# Fitting a minibinder to acyl-CoA thioesterase II

This site on bacterial acyl-CoA thioesterase II mixes nonpolar patches, charged loops and exposed strand backbone. A binder has to cover the greasy parts while replacing the hydrogen bonds that polar groups give up when water leaves. All structures and effects on binding here are computational calls from a predicted interface, not measurements.

Target sequence: MFTVDAVLGSLALEPAGEDRYTAGSVASPNPVVFGGQLLAQSIAAALAGQDGKTVKTLHTVFARAGRPDTPLDVAVARLHSGRSMASSAVTISQGGKVIAQSTVLLSADDPDFIRHADAAPAHEPPKPGDVVGAGHGEGSTGEPGAWQVRVVGDVDISDPDAVGPAELDVWTRWPGAPDDPLSGQALLAFVTDGFLIGTAMRPHPGVGQAQSHRTISTSVLSHTITFHEPVPAGDWLLLAQRSPYAGRGRGYGRGDVFTTDGGLVASFVQDSMIRPMAPSPAGGHRL

Starting binder, 85 residues: SSLEDKLRELLRLLDRNYFFRFFDFSSFNGDDFDYDDPEIGFFADMSEFVFENLSEDEKVERLKEILEDYGLDEDFLERYIRRIQ

Predicted starting complex, target first:
Amino acid sequence: MFTVDAVLGSLALEPAGEDRYTAGSVASPNPVVFGGQLLAQSIAAALAGQDGKTVKTLHTVFARAGRPDTPLDVAVARLHSGRSMASSAVTISQGGKVIAQSTVLLSADDPDFIRHADAAPAHEPPKPGDVVGAGHGEGSTGEPGAWQVRVVGDVDISDPDAVGPAELDVWTRWPGAPDDPLSGQALLAFVTDGFLIGTAMRPHPGVGQAQSHRTISTSVLSHTITFHEPVPAGDWLLLAQRSPYAGRGRGYGRGDVFTTDGGLVASFVQDSMIRPMAPSPAGGHRL
Amino acid sequence: SSLEDKLRELLRLLDRNYFFRFFDFSSFNGDDFDYDDPEIGFFADMSEFVFENLSEDEKVERLKEILEDYGLDEDFLERYIRRIQ
């Protein structure tokens, strides 16, 4: 189950040499390591030994599926380190094979000079009893800090008959999340990985998230998140998402992250594979 | 039975993890994905129906059939349940 403690526990990097670590995986139904975990772990690795800085931009390319029951090897290559800026490459691997490769820009805080931001969509945050997913009416499924989600308009992206515009607005919250920068950035990055393929499927009759890995081959290929402001992951955050393009077996999406008072705190983009899956071999699948 | 009890436990755990219905967990280059892995097949077939408006008993029977079709046993199911807790 996705909880604050489970995600932050996966960020507890065990030293394995200079700028090298091992890490575990978050428990989930997924047979492969979740990409959002890899984003969060790359943030934690890049921030190790970087006092006075936070992540400005994370760009990750996903290479291979990771095994959730095997430790991850994490290596940091420091590319540049200055007074206000730093950059690092983070490589996550298993058995000598790359799972994900990230480039991370770090920044110290700076005073304003010019300032503007887009307005948030006019949505009310979820009320008690409106929560769906791990916390639908049960934000505490007996587990403290269980991740909470509500899809605006109760859109069912799994249903291939639920056709609509290539947009998906999602409220998310990590109850009891600590307010330190690492926790905020990691918890937000974790959840931004998972919605944009389904968003791209929405306008296409007969195409839905429930078909992934059965009749449709889907995967996230790359993800970029830029942090604009401190991330209050313990409060409701709105992911305002759209897919401006799908084609050539690919999907492309983007999102902006807003607080309940309309503050723009992060933006992200994702490139994905969305294409027909070859029929499964007989005896390996129920057809 | 012990098998049915474990399958009902799995269904409760998946209901507590309802978010994966809206959430694509696949972040990798598709060229390295092993679609012949019986655990991948089990996950894909389970994900098609687990959140449908079906009775718990019908979901249990479909899960039994999927386990048999992929050659997966109670030891797999016990490890899978442990992994998602």

The binder has four helices, with a long loop after the first. Each mutant is built on, and compared with, the best design so far, called the reference.

## Helix 1 and the long loop

Asn17→Tyr changes a helix 1 residue that rests on target Pro29. Predicted affinity is about the same, so the reference stays. The tyrosine reaches further, covering target Met1, Ser28 and Pro29 and hydrogen bonding to the Met1 backbone. Binder Phe23 meanwhile leaves target Phe2, which may offset the gain.

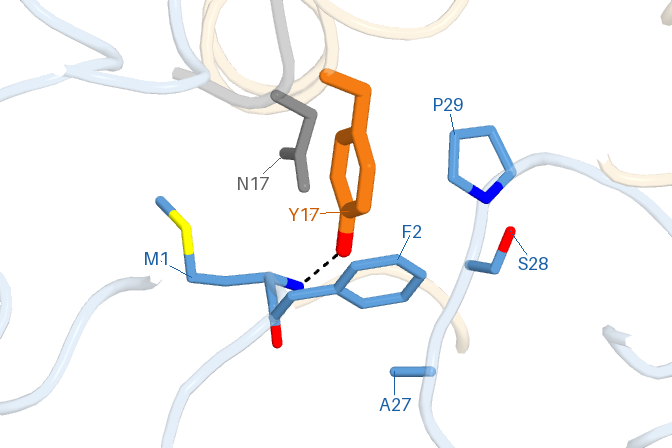
Asn17→Tyr near target Met1, Ser28 and Pro29, with the old side chain gray, the new one orange and target residues blue. In every panel, a dashed line is a polar contact in that particular model; the text counts only contacts that most of the models share.

Gly30→Asn and Asp31→Thr alter the loop, where the glycine grazes target Ser219 and Met273 and the aspartate forms a salt bridge with target Arg275. This mutant is a poorer predicted binder. The salt bridge is gone, as is the backbone bond from binder Phe28 to target Val220. Lost charge pairing or a stiffer loop could be responsible.

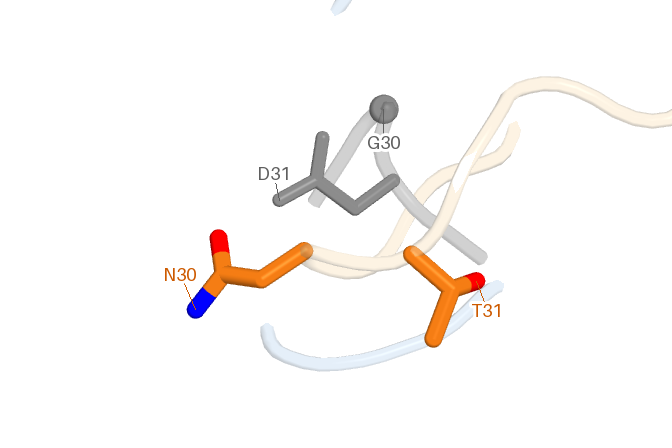
Gly30→Asn and Asp31→Thr, with the old binder laid onto the new pose and no target residue close enough to draw.

Phe28→Val comes with Glu65→Lys in helix 3. The ring lies against target Val32, Arg64, Ala65 and Ser219, while the glutamate has no lasting partner. Predicted affinity is lower. Val28 keeps only a backbone bond to target Ser219, and Lys65 makes no steady contact. The lost ring packing is the likelier cause, though it is not isolated.

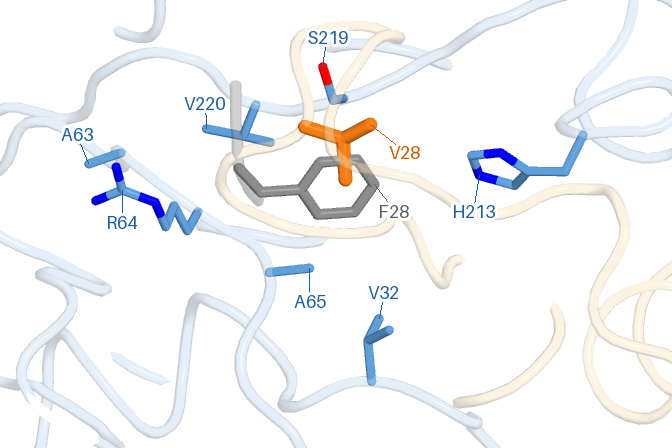
Phe28→Val beside target Val32, Arg64, Ala65 and Ser219.

Gly30→Lys is paired with Tyr80→Phe in helix 4. The glycine only brushes the target, whereas the tyrosine sits on target Pro29 and hydrogen bonds to its backbone. The result is a far poorer predicted binder, with no reliable pose to inspect. Phenylalanine lacks the bonding hydroxyl, and lysine may crowd the loop.

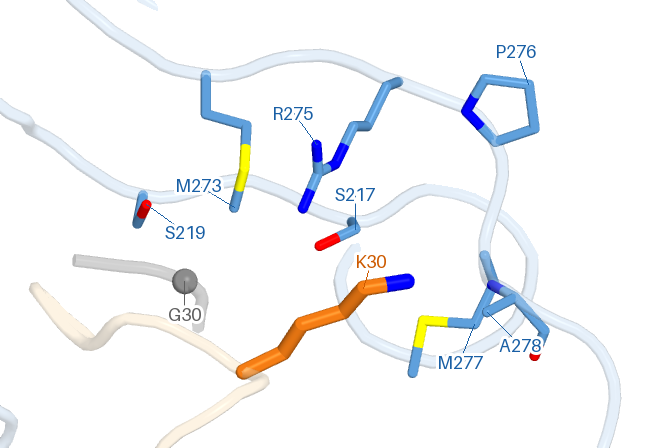
Gly30→Lys near target Ser219, Met273 and Arg275.

Ser26→Arg replaces a loop residue that hydrogen bonds to target His213, touches Ser219 and pairs with the Val220 backbone. Predicted affinity is higher, and this mutant becomes the reference. Arg26 lies along target Ala210 and keeps a backbone bond to His213, while binder Ser27 trades target Asp193 for Gln209 and Thr218. The long side chain seems to help by reseating the loop, since it forms no salt bridge.

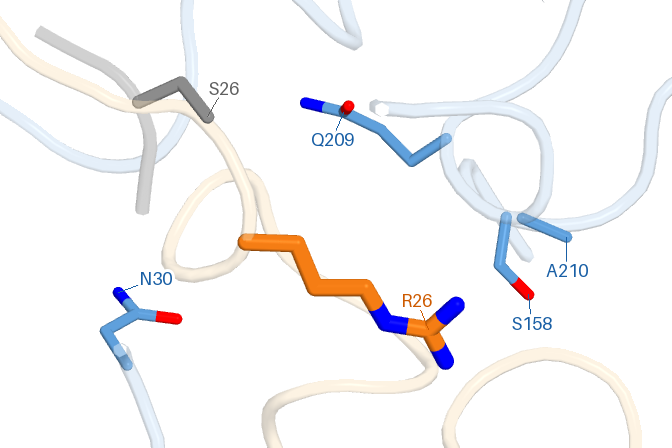
Ser26→Arg near target Gln209 and Ala210, with the old binder laid onto the new pose.

## The faces toward target Pro29 and Trp147

Phe22→Met and Tyr80→Thr remove a helix 1 ring that skims target Ile157 and the helix 4 ring that engages target Pro29. Predicted affinity is much lower. Met22 finds target Val149, but Thr80 appears too short to reach the target, and binder Ser27 lets go of target Thr218. New bonds from binder Arg83 to the target backbone evidently do not compensate.

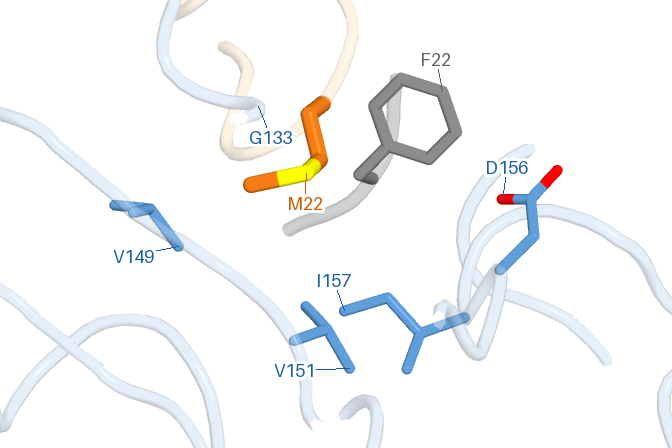
Phe22→Met among target Val149, Val151 and Ile157.

In Leu14→Glu with Asp24→Thr, the helix 1 leucine starts out against target Pro29, and the loop aspartate hydrogen bonds to target Gln209 and the Gly194 backbone. The mutant is a much poorer predicted binder. Its placement is too uncertain to read contacts. A charge on a nonpolar patch could be costly, as could a branched residue in the loop.

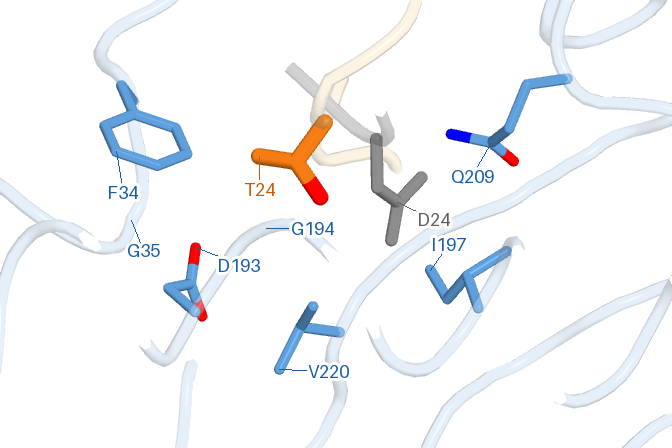
Asp24→Thr near target Gly194, Ile197 and Gln209.

Phe23→Ile accompanies Gly30→Ala. The ring packs against target Trp147 and Phe195, and the glycine in this reference makes backbone bonds to target Ser219 and Val220. Predicted affinity falls sharply. The binder shifts, Ile23 ends up at target Asn30, and Ala30 makes only glancing contact. Lost aromatic packing and lost backbone pairing are both plausible causes.

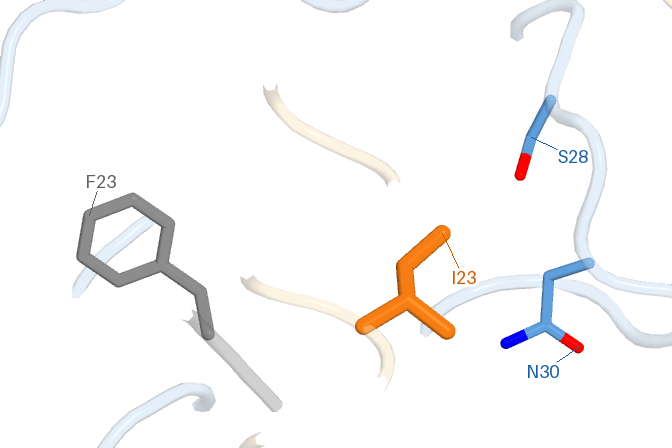
Phe23→Ile near target Ser28 and Asn30, with the old binder laid onto the new pose.

## The loop along the target strand

Phe28→Gln is a single swap. The ring now nestles among target Pro31, Val32 and His213, while its backbone pairs with target Thr218 and Val220. Predicted affinity is far lower, and no dependable pose emerges. A flexible, polar amide probably cannot replace the ring's nonpolar surface, which may also steady the backbone pairing.

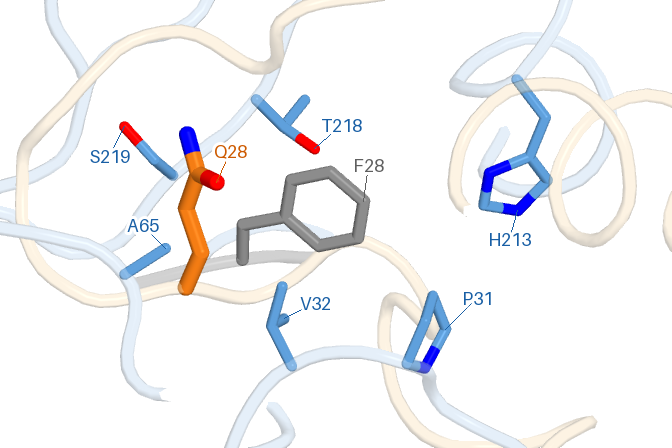
Phe28→Gln among target Pro31, Val32 and His213.

Asn17→Tyr returns alongside Ser27→Asn. The old asparagine touches target Pro29 and bonds to the Met1 backbone, and the serine hydrogen bonds to target Gln209 and Thr218. Together they give a better predicted binder, and both enter the reference. Tyr17 again spreads over target Met1, Ser28 and Pro29. Asn27 keeps the Thr218 bond, reaches target Ile197 and adds a backbone bond to target Asn30. Because Tyr17 alone made little difference, Asn27 is the likelier contributor, although that comparison preceded Arg26.

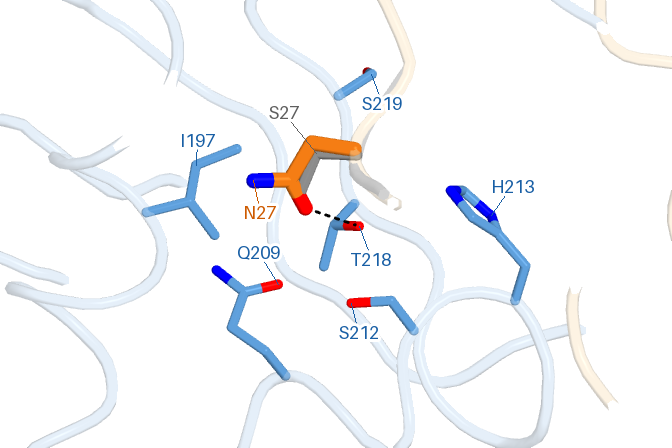
Ser27→Asn near target Ile197, Gln209 and Thr218.

Tyr17→Arg and Phe28→Tyr change the ring over target Met1, Ser28 and Pro29 and the ring against target Asn30, Pro31, Val32 and His213. This is a far poorer predicted binder. The pose moves, Arg17 retains only target Met1, and Tyr28 loses target Asn30, Pro31 and the backbone pairing with Thr218 and Val220. The added hydroxyl may fit badly, but the arginine could share the blame.

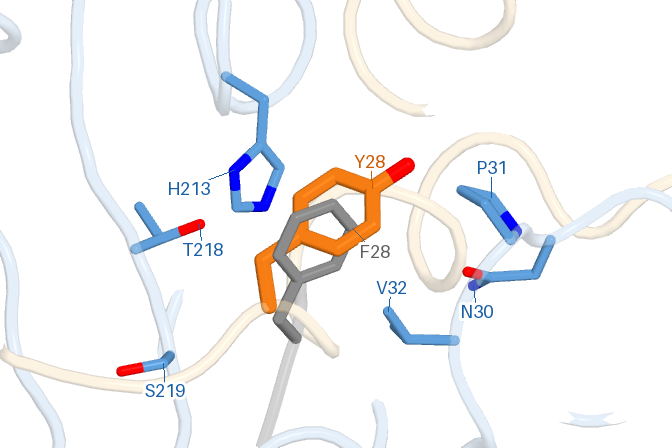
Phe28→Tyr beside target Pro31, Val32 and His213.

## Around target His213 and His285

Ala44→Asp changes a small helix 2 residue lying against target His213. Predicted affinity is lower. Asp44 still touches the histidine, but neighboring binder Asp45 loses its salt bridge to target Arg214. Another carboxylate on this already acidic helix probably disturbs that pairing.

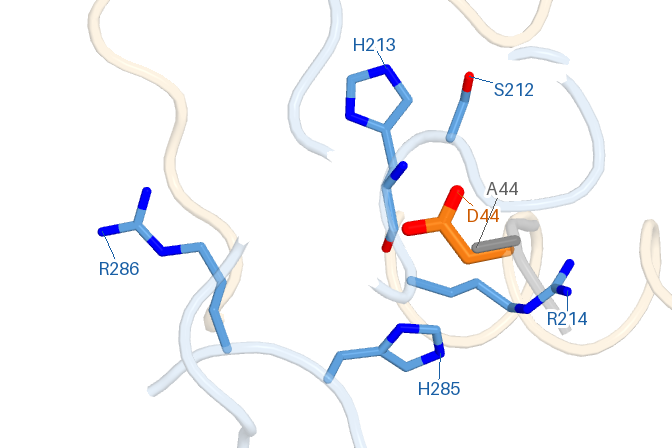
Ala44→Asp near target His213 and Arg214.

Phe28→Met is combined with Arg83→His. The ring spans target Asn30, Pro31, Val32 and His213, and the helix 4 arginine leans on target Pro68. The pair makes a poorer predicted binder. His83 keeps Pro68 and adds a bond to the target Ser28 backbone, while Met28 gives up target Asn30, Pro31 and the Thr218 backbone bond. Being nonpolar may not suffice at position 28 without the ring's shape.

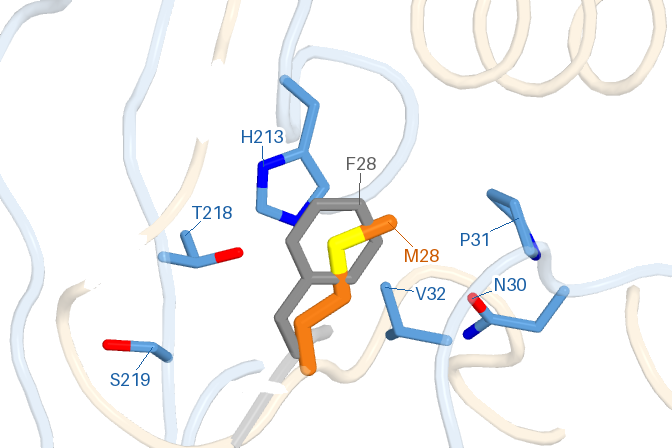
Phe28→Met beside target Pro31, Val32 and His213.

Gly30→Trp and Phe33→Tyr enlarge the glycine that bonds to target Ser219 and Val220 and the loop ring that rests on target Ala65 and Ser219. Predicted affinity is much lower. The binder shifts, and Tyr33 keeps only target Ala65. Trp30 reaches target His213, Ser217, Met277 and Leu287 but loses its backbone bonds, suggesting that extra surface is a poor trade for close strand pairing.

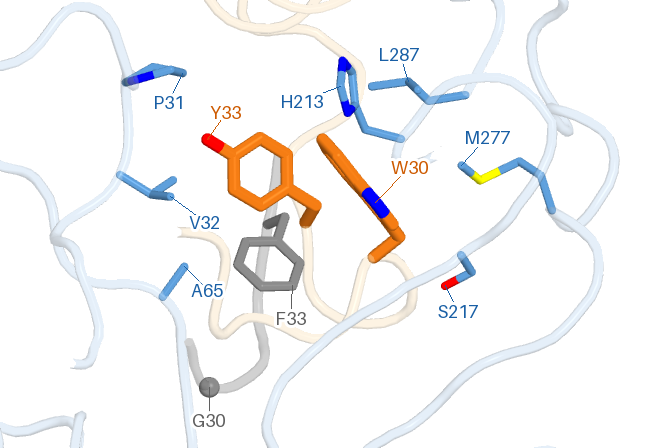
Gly30→Trp and Phe33→Tyr near target Ala65, His213 and Met277, with the old binder laid onto the new pose.

Asp69→Ser shortens a helix 3 residue that touches and hydrogen bonds to target His285. Predicted affinity is essentially unchanged, and the reference stands. Ser69 makes no lasting contact, so this bond to the target's tail seems to contribute little.

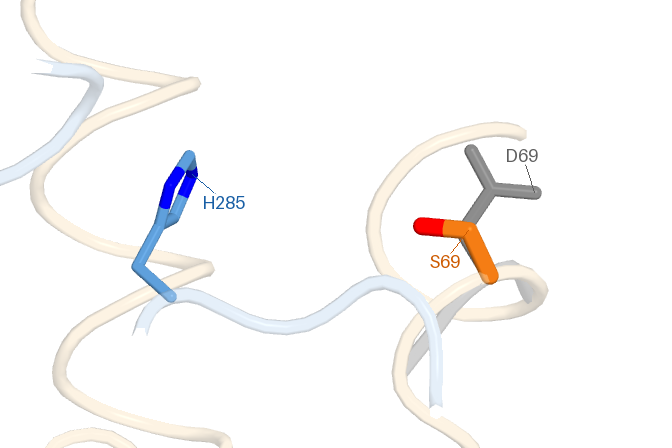
Asp69→Ser beside target His285.

Asn29→Ser and Tyr35→Glu both lie in the loop. The asparagine touches target Phe62 and bonds to target Asp193 and the Gly35 backbone. The tyrosine bonds to target His213 and Ser217 and touches Met277. Predicted affinity is higher, and both swaps are carried forward. Ser29 keeps target Phe62, bonds to the target Val33 backbone and uses its own backbone to reach Ser219. Glu35 preserves the tyrosine's hydrogen bonds, and binder Phe33 gains target His213 and Met273. Smaller residues may let the loop settle closer, but neither swap can be credited alone.

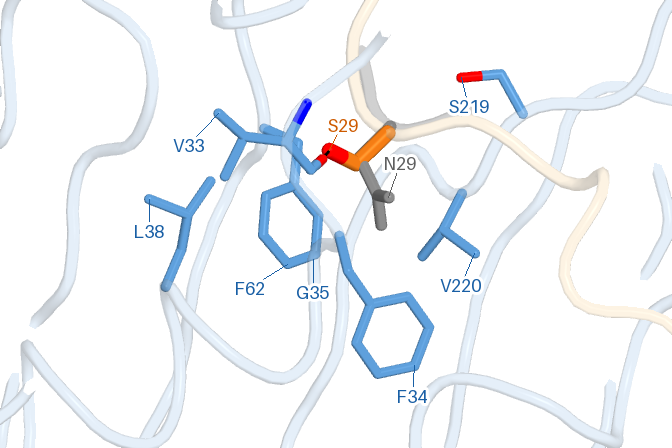
Asn29→Ser near target Val33, Phe62 and Ser219.

## What this target wants

The best design carries Asn17→Tyr, Ser26→Arg, Ser27→Asn, Asn29→Ser and Tyr35→Glu. It is a far better predicted binder than the start, with a confidently modelled interface.

Final binder: SSLEDKLRELLRLLDRYYFFRFFDFRNFSGDDFDEDDPEIGFFADMSEFVFENLSEDEKVERLKEILEDYGLDEDFLERYIRRIQ

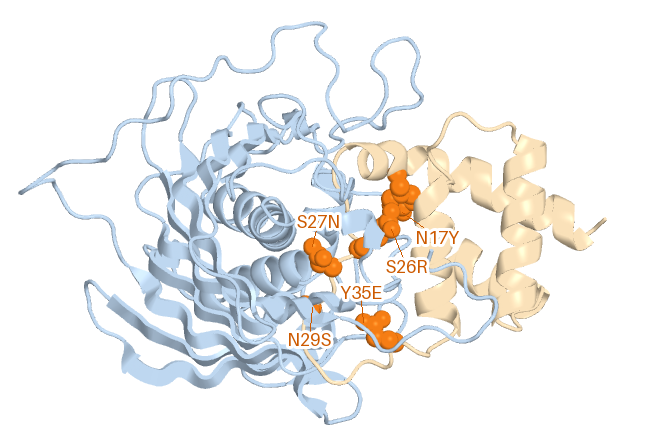
The final complex, with the target pale blue, the binder pale orange and side chains that differ from the start as orange spheres.

The predictions favor a binder loop whose backbone pairs with the target strand from Thr218 to Val220. Phenylalanine suits binder position 28, and glycine suits 30, although that position was only ever changed with another. Around them, the predictions favor arginine at 26 and hydrogen-bonding side chains in Asn27, Ser29 and Glu35.

Nonpolar packing flanks this loop. Binder Phe19, Phe23 and Phe25 gather around target Trp147, while binder Leu14, Tyr17, Phe20, Phe43, Tyr80 and Ile84 surround target Pro29. Paired swaps suggest keeping Leu14, Phe23 and Tyr80, including the tyrosine's hydroxyl. On helix 2, the predictions favor alanine at 44, with Asp45 and Glu48 free to pair with target Arg214, whereas the bond from binder Asp69 appears dispensable.

The changes to avoid, by these predictions, are replacing binder Phe28, adding a side chain at 30, putting an acid at 44, and gaining contacts at the expense of the loop's backbone bonds.